# Tuning a nanobody against an Aeromonas HNH domain-containing protein

The target is an HNH domain-containing protein from Aeromonas: MGNIAKQRHQAAVRQSFHCFYCGLPMWEASPAALMQQYRLTPAEARLLQCTGEHLQPRGEGGSNQTVNIVAACRHCNGTRHKTPKVLSPEQYQKKVRARVGKGGWFPKGITSKVKGNKTNGV

The starting nanobody, numbered sequentially along its chain: EVQLVESGGGVVQPGRSLRLSCAASGFTFSEYYMHWVRQAPGKGLEWIGNIGLLGLTNYNPSLKSLVTISRDDSTNTLYLQMNSLRAEDTAIYYCARLVDFGRRITRGSAEDYWGKGTLVTVSS

Structure prediction before any mutation:
């Protein structure tokens, strides 16, 4: 496992495999358990794949140090990098949480399946 | 060594509020998501919620209106505020540092750490 993949894994472990931005659960090696637990389609599960996110981009003095890398889902990380970054990580997190709370940000169904579901109380 | 010690449990009347604390040591508390889990008599483990970096919280939706999780990273302390308590809230309440997402609840994982629990009894 490469150094960045190791740091991503360690961040995910510290985060209980919840996305730094949206707070939804993530998977690393296989989506099978997450799909079964929350009854997700493969396409929905792909959006929740764990990725690494630098809190400070490398070009702005960012590094691969453990505290500089967090785990974010594919959807949140990918969406953040599609537009010019004018929001700090904290501001982006607040934006994402607000949109998720209104039933947006993700394709319909995914948030209600994972965020509102209590089927794993055992 | 990782240690989690809950406190604040006891007997409380229905309709009242209670605040539980969890003192953490043996790890860099501010870097970890922390969880509250409870177990009512004769029932399985029920995840209450967690709190992560930057104060991000996630709650069991059936408990969301009744609980608030907070943390103080300067004192390595996790809190659970519970309001409008009912007899069904009688349980042992556990503080936990869990590797997997908070809804997969088993006590057998070697990388998970659990406190001893604090008993809350809601009784007239």
């Amino acid at each position: 496992m490469g150094n960045i993949a190791k740091q991503r894994h360690q961040a995910a472990v510290r985060q209980s495999f919840h996305c730094f931005y949206c707070g939804l659960p993530m998977w690393e090696a296989s989506p099978a358990a997450l799909m079964q637990q929350y009854r997700l389609t493969p396409a929905e599960a792909r959006l929740l794949q764990c990725t690494g996110e630098h809190l400070q981009p490398r070009g702005e003095g960012g590094s691969n140090q453990t505290v500089n890398i967090v785990a974010a889902c594919r959807h949140c990380n990918g969406t953040r990098h599609k537009t010019p970054k004018v929001l700090s990580p904290e501001q982006y997190q607040k934006k994402v949480r607000a949109r998720v709370g209104k039933g947006g940000w993700f394709p319909k169904g995914i948030t209600s399946k994972v965020k509102g579901n209590k089927t794993n109380g055992v | 060594e990782v240690q989690l010690v809950e406190s604040g449990g006891g007997v409380v009347q229905p309709g009242r509020s209670l605040r539980l604390s969890c003192a953490a040591s043996g790890f860099t508390f501010s870097e970890y998501y922390m969880h509250w889990v409870r177990q009512a008599p004769g029932k399985g483990l029920e995840w209450i919620g967690n709190i992560g970096l930057l104060g991000l919280t996630n709650y069991n939706p059936s408990l969301k209106s009744l609980v608030t999780i907070s943390r103080d990273d300067s004192t390595n302390t996790l809190y659970l505020q519970m309001n409008s308590l009912r007899a069904e809230d009688t349980a042992i309440y556990y503080c936990a540092r869990l590797v997997d997402f908070g809804r997969r609840i088993t006590r057998g994982s070697a990388e998970d750490y659990w406190g001893k629990g604090t008993l809350v009894t809601v009784s007239s």

All structures and binding verdicts here come from computational prediction, with nothing measured at the bench.

## 1. V99E and F101G

Q: In the binder's CDR3, V99 touches target V13, while F101 shares a backbone hydrogen bond with target S16 and contacts H18, P25, L34 and Q37. Before I order V99E with F101G, is the pair predicted to hurt binding?

A: Yes, predicted binding suffers, and the parent sequence stays. The variant has no reliable placement on the target. A charge beside a hydrophobic valine, or a loop loosened by glycine, could be responsible.

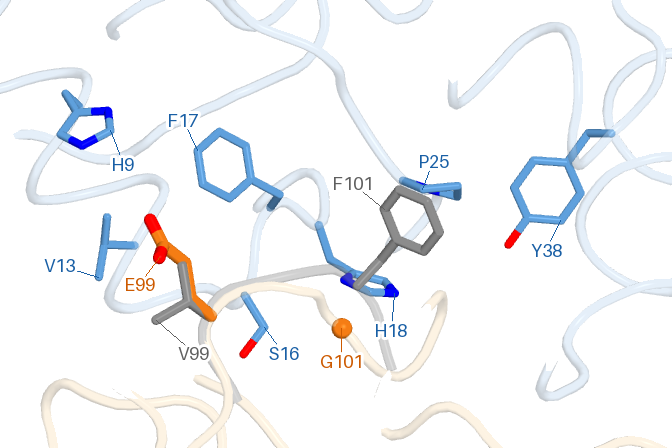
F101G and V99E near target V13, S16 and H18, with old side chains gray, new ones orange and target residues blue. Only one of the repeated predictions is pictured each time, with dashes for its possible hydrogen bonds; some don't hold up in repeat predictions, and the text doesn't count them.

## 2. L56K, L98M and I105V

Q: Binder L56 rests against target R97, the backbone of binder L98 hydrogen-bonds to target S16, and binder I105 has no consistent partner. With L56K, L98M and I105V, is affinity expected to rise or fall?

A: Expected affinity falls sharply, so none is kept. The binding arrangement becomes uncertain. Lysine may be repelled by the positive R97, though the other changes could also contribute.

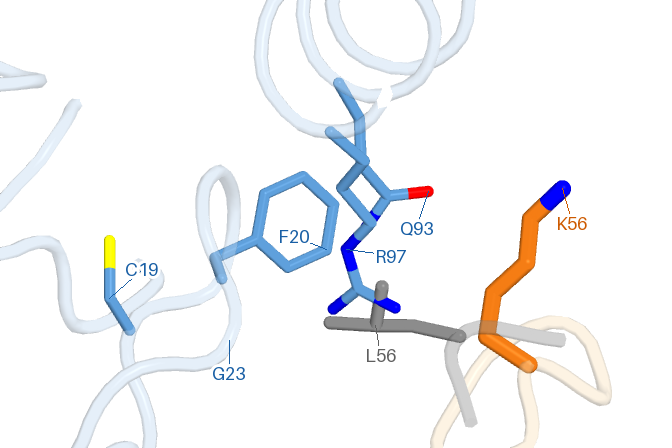
L56K beside target G23, Q93 and R97.

## 3. E31Y and L53Y

Q: The binder's E31, in CDR1, grazes target R14, and its L53, in CDR2, leans on target F20. Do E31Y and L53Y make the modelled binder stickier?

A: No, it is predicted to be about equally sticky, and the parent sequence stands. Y31 contacts target R14, T66 and V67, while Y53 hydrogen-bonds to target R14 and touches Q15, F20 and V70. The contacts do not explain why this wider footprint brings no gain.

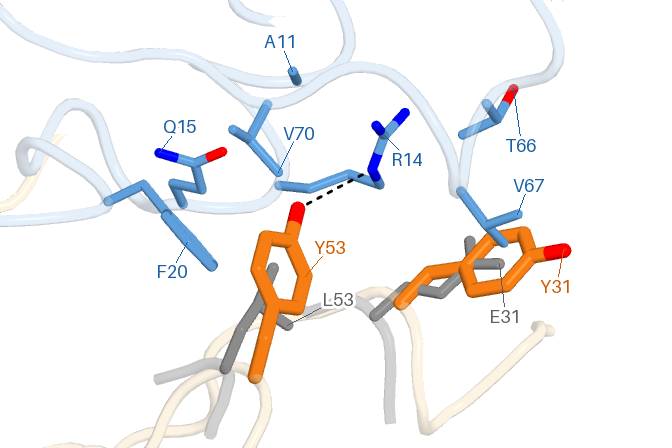
L53Y and E31Y among target R14, F20, V67 and V70.

## 4. L98H

Q: Binder L98, in CDR3, bonds to target S16 through its backbone. Does L98H represent an improvement in predicted binding?

A: No, it is a large predicted regression, and leucine stays. No dependable complex emerges. Since histidine has the same backbone atoms, the leucine side chain probably helps position the loop in a way a polar ring cannot.

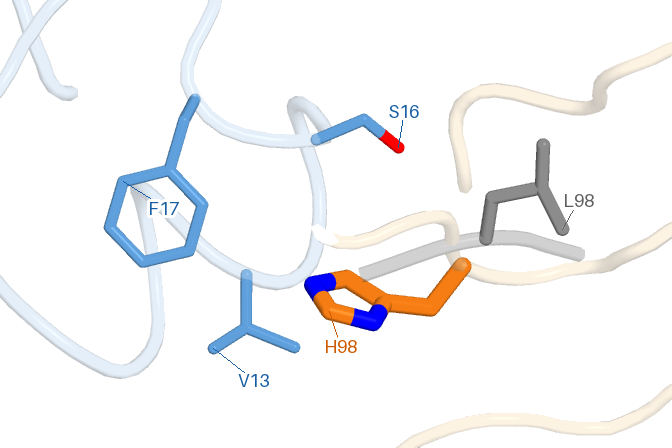
L98H near target V13, S16 and F17.

## 5. Y32F

Q: In CDR1, binder Y32 lies against target R14. Weaker or stronger: predicted binding with Y32F?

A: Neither, so the parent sequence is unchanged. F32 still lies against R14, suggesting that the ring makes this contact and the hydroxyl adds little.

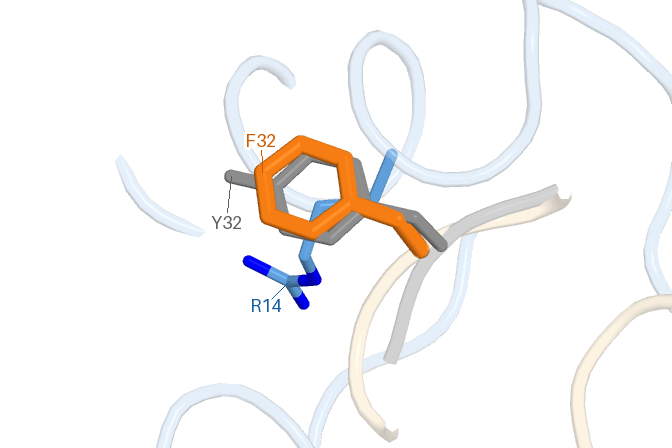
Y32F next to target R14.

## 6. Y33W and V99G

Q: Binder Y33 pairs its backbone with that of target R14 and touches Q15 and H18; binder V99 contacts target V13. My budget only covers variants predicted to improve binding. Does Y33W with V99G qualify?

A: It qualifies; predicted binding goes up, and both changes enter the parent sequence. W33 keeps the hydrogen bond and the same neighbours, while G99 just brushes target A12, V13, S16 and F17. The larger ring may fill its space better, or glycine may let CDR3 settle more comfortably. Their effects cannot be separated here.

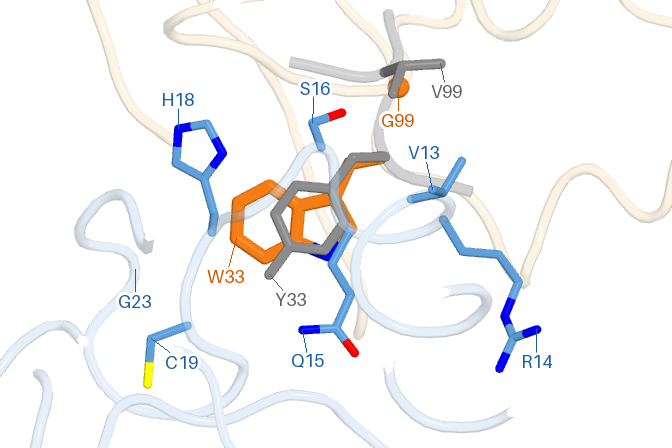
Y33W and V99G with target V13, R14, Q15 and H18.

## 7. E111G

Q: Binder E111, late in CDR3, touches target V13. Before E111G goes on the order sheet, is it expected to hurt binding?

A: No, it is essentially neutral in the prediction, and is not carried forward. G111 makes no lasting contact with the target, so the glutamate's brush with a hydrophobic residue is probably worth little.

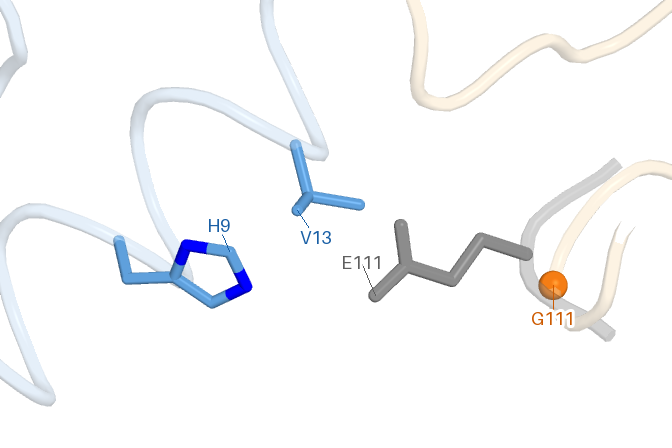
E111G near target H9 and V13.

## 8. L54D, D100P and E111G

Q: Binder L54 sits on E90 and Q93 in a target helix, while binder D100 and E111 touch target F17 and V13, respectively. Does the variant with L54D, D100P and E111G gain or lose computed affinity?

A: It loses a great deal of computed affinity and is set aside. Its position on the target is unresolved. Because E111G is neutral alone, suspicion falls on the others: aspartate may repel target E90, and proline may distort CDR3.

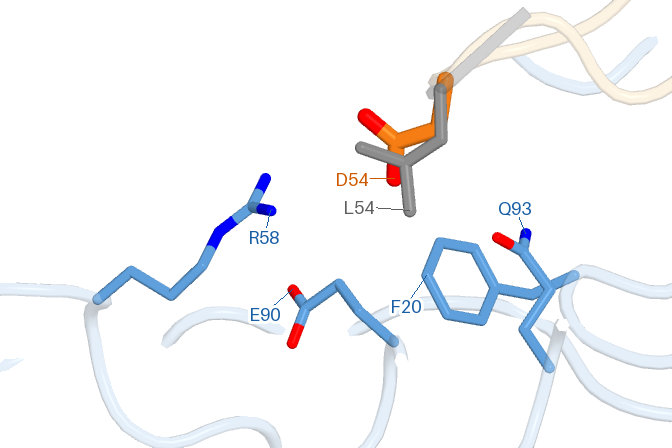
L54D beside target F20, E90 and Q93.

## 9. H35T

Q: Binder H35, in CDR1, hydrogen-bonds to S16 in a target loop. Is H35T predicted to make the binder stickier?

A: No, far less sticky by prediction, so histidine remains. The variant cannot be placed with confidence. Threonine can form hydrogen bonds too, but it is probably too short to reach S16 or fill the space left by the ring.

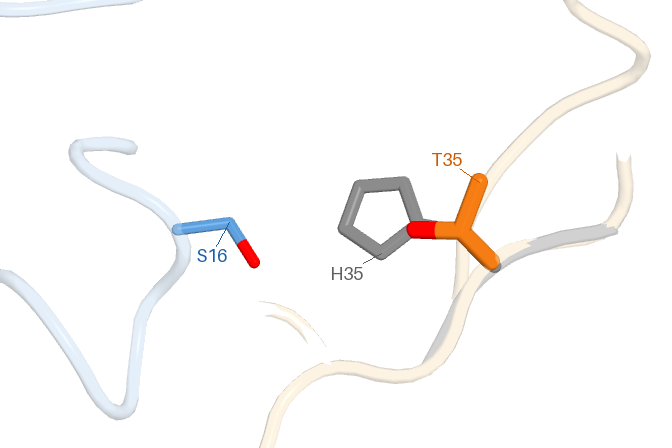
H35T near target S16, with the variant laid onto the earlier design's pose.

## 10. L54F and R103I

Q: Binder L54 contacts target E90 and Q93, and binder R103, in CDR3, has no regular partner in the current parent sequence. Do L54F and R103I improve modelled binding?

A: Yes, modelled binding improves, and both are adopted. F54 spreads across target F20, P89, E90 and Q93, whereas I103 only skims target G121. Elsewhere, binder E31 now touches target V67, and binder N58 hydrogen-bonds to target R97. An aromatic ring bridging the target's loop and helix is a plausible reason, although R103I may share the credit.

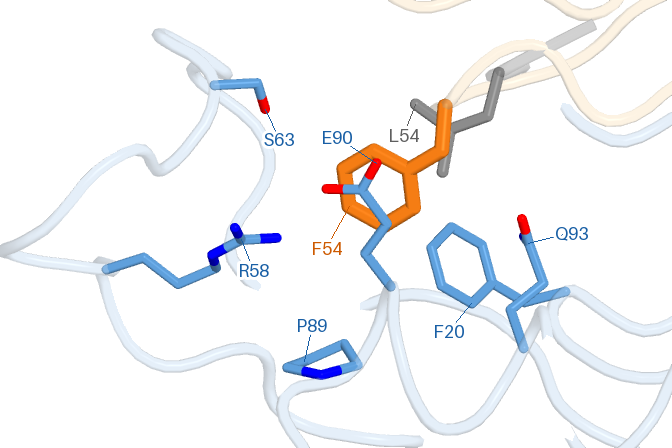
L54F with target F20, P89, E90 and Q93.

## 11. L53T

Q: In CDR2, binder L53 rests on target F20. With L53T, is predicted binding weaker or stronger?

A: Stronger, and this variant becomes the parent sequence. T53 still touches F20, and its backbone now hydrogen-bonds to target Q93. Binder W33 also reaches target G23, whose backbone gains a hydrogen bond from binder N58. The smaller side chain likely lets CDR2 sit closer.

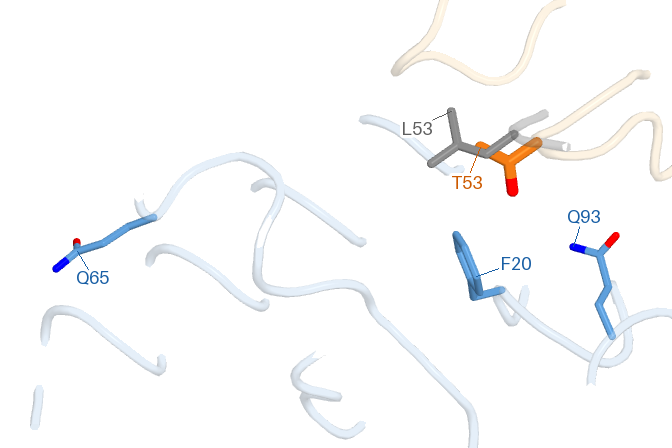
L53T near target F20, Q65 and Q93.

## 12. W33D

Q: Binder W33 shares a backbone hydrogen bond with target R14 and contacts Q15, H18, C19 and G23. If I can only pay for predicted gains in binding, does W33D qualify?

A: It doesn't; predicted binding drops steeply, and tryptophan stays. No trustworthy bound arrangement appears. A short, charged aspartate presumably cannot cover the stretch of target that the broad ring does, and would be costly to bury.

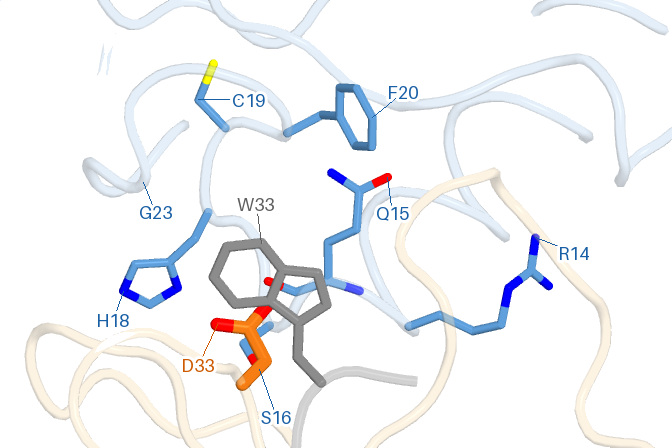
W33D among target R14, Q15, H18, C19 and G23.

## 13. Y32F, N50M and F101P

Q: Binder Y32 touches target R14, and binder N50, in CDR2, just reaches target H18. Binder F101 bonds backbone to backbone with target S16 and contacts F17, P25, L34 and Y38. Before I order Y32F, N50M and F101P together, do they hurt predicted binding?

A: No, they are predicted to help, and all three join the parent sequence. F32 keeps its contact, M50 settles against H18, and P101 touches S16 but gives up the hydrogen bond and phenylalanine's other partners. Binder W33 trades target G23 for F20, binder D100 gains target F17, and binder P61 leaves target G116.

Y32F is neutral alone in an earlier parent sequence, so the likelier contributors are methionine filling space beside H18 and proline stiffening CDR3. Neither is tested separately.

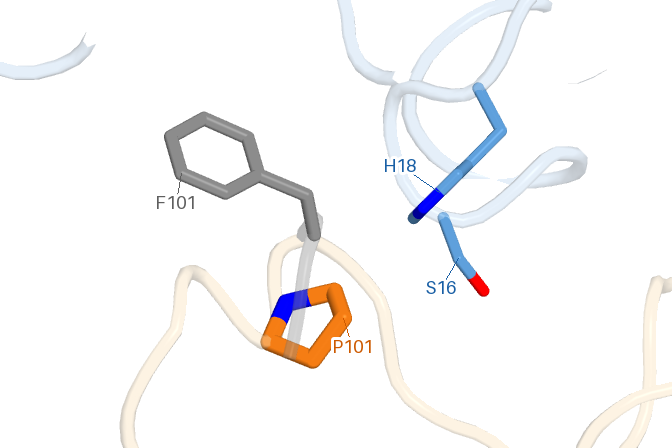
F101P near target S16 and H18, with the old binder laid onto the new pose.

## 14. W33Y and F54G

Q: Binder W33 bonds to the backbone of target R14 and touches Q15, H18 and F20; binder F54 covers target F20, P89, E90 and Q93. Does W33Y with F54G gain or lose predicted affinity?

A: It loses predicted affinity heavily, and the parent sequence holds. There is no convincing complex to inspect. Tyrosine at 33 is tolerated in the starting nanobody, so removing the side chain at 54 seems the likelier cause, though both may matter.

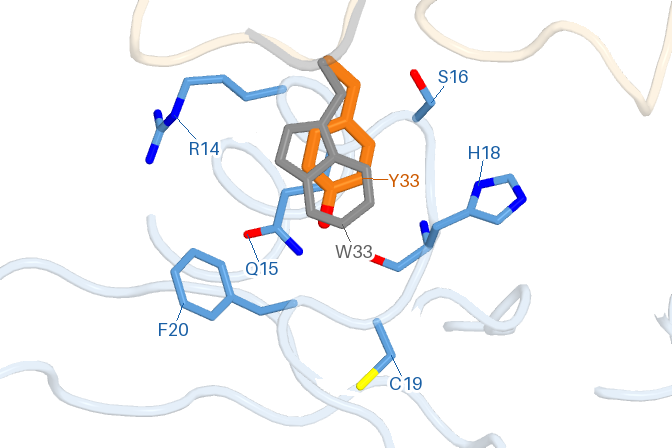
W33Y near target R14, Q15, H18 and F20, with the variant laid onto the earlier design's pose.

## 15. F32R and F54S

Q: Binder F32 lies on target R14, and binder F54 on target F20, P89, E90 and Q93. Does F32R with F54S represent an improvement in computed binding?

A: No, it is a large computed regression, and neither change is kept. The binding geometry is uncertain. Arginine may repel target R14, and serine is probably too small and polar to replace the ring at 54.

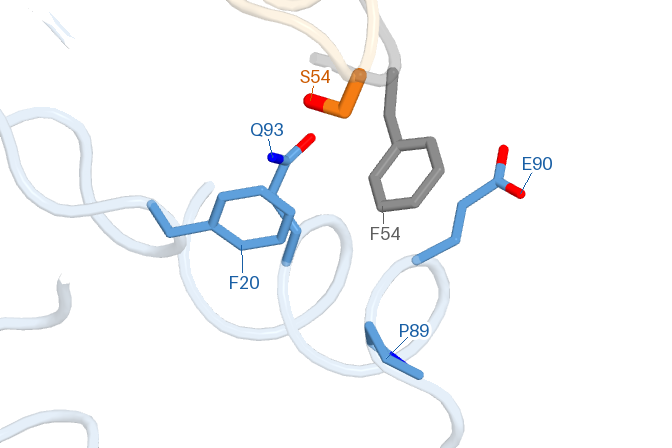
F54S near target F20, P89, E90 and Q93, with the variant laid onto the earlier design's pose.

## What this target wants from a binder

The best design is variant 13, carrying Y32F, Y33W, N50M, L53T, L54F, V99G, F101P and R103I. Its interface is confidently modelled, and it is predicted to bind far better than the starting nanobody.

Final sequence: EVQLVESGGGVVQPGRSLRLSCAASGFTFSEFWMHWVRQAPGKGLEWIGMIGTFGLTNYNPSLKSLVTISRDDSTNTLYLQMNSLRAEDTAIYYCARLGDPGIRITRGSAEDYWGKGTLVTVSS

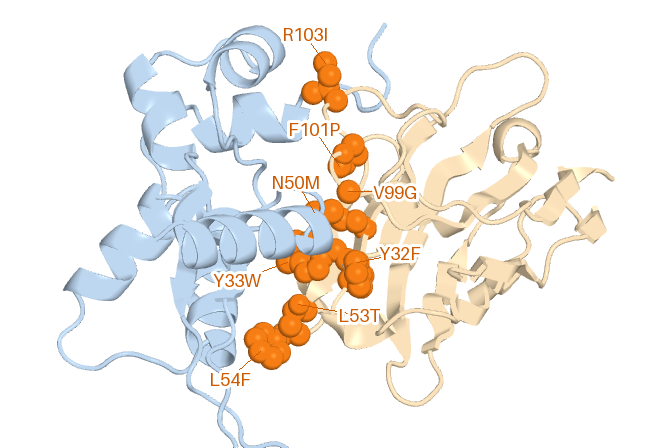
The final complex, with the target pale blue, the binder pale orange and side chains that differ from the start as orange spheres.

The predictions favor a binder that grips the target's R14 to F20 stretch. That means an aromatic ring at binder position 32 against target R14, and a broad one at 33 over target Q15, H18 and F20. Binder H35 and L98 both hydrogen-bond to target S16 and are best preserved. Positions 33, 35 and 98 have the clearest support, since a single change at each causes a large predicted loss.

They also favor a CDR2 that joins this stretch to the target helix from P89 to R97. Compact threonine suits binder position 53, the only gain traced to one change, and a large hydrophobic ring suits 54. Binder L56, T57 and N58 engage target R97. Binder M50, G99, P101 and I103 are compatible with this interface, but their individual value is unresolved.

The predictions disfavor aspartate at binder position 33, threonine at 35 and histidine at 98. Less directly, they argue against small or charged residues at 54 and positive charges facing target R14 or R97. Extra contacts alone, like those of binder tyrosines at 31 and 53, do not guarantee a predicted gain.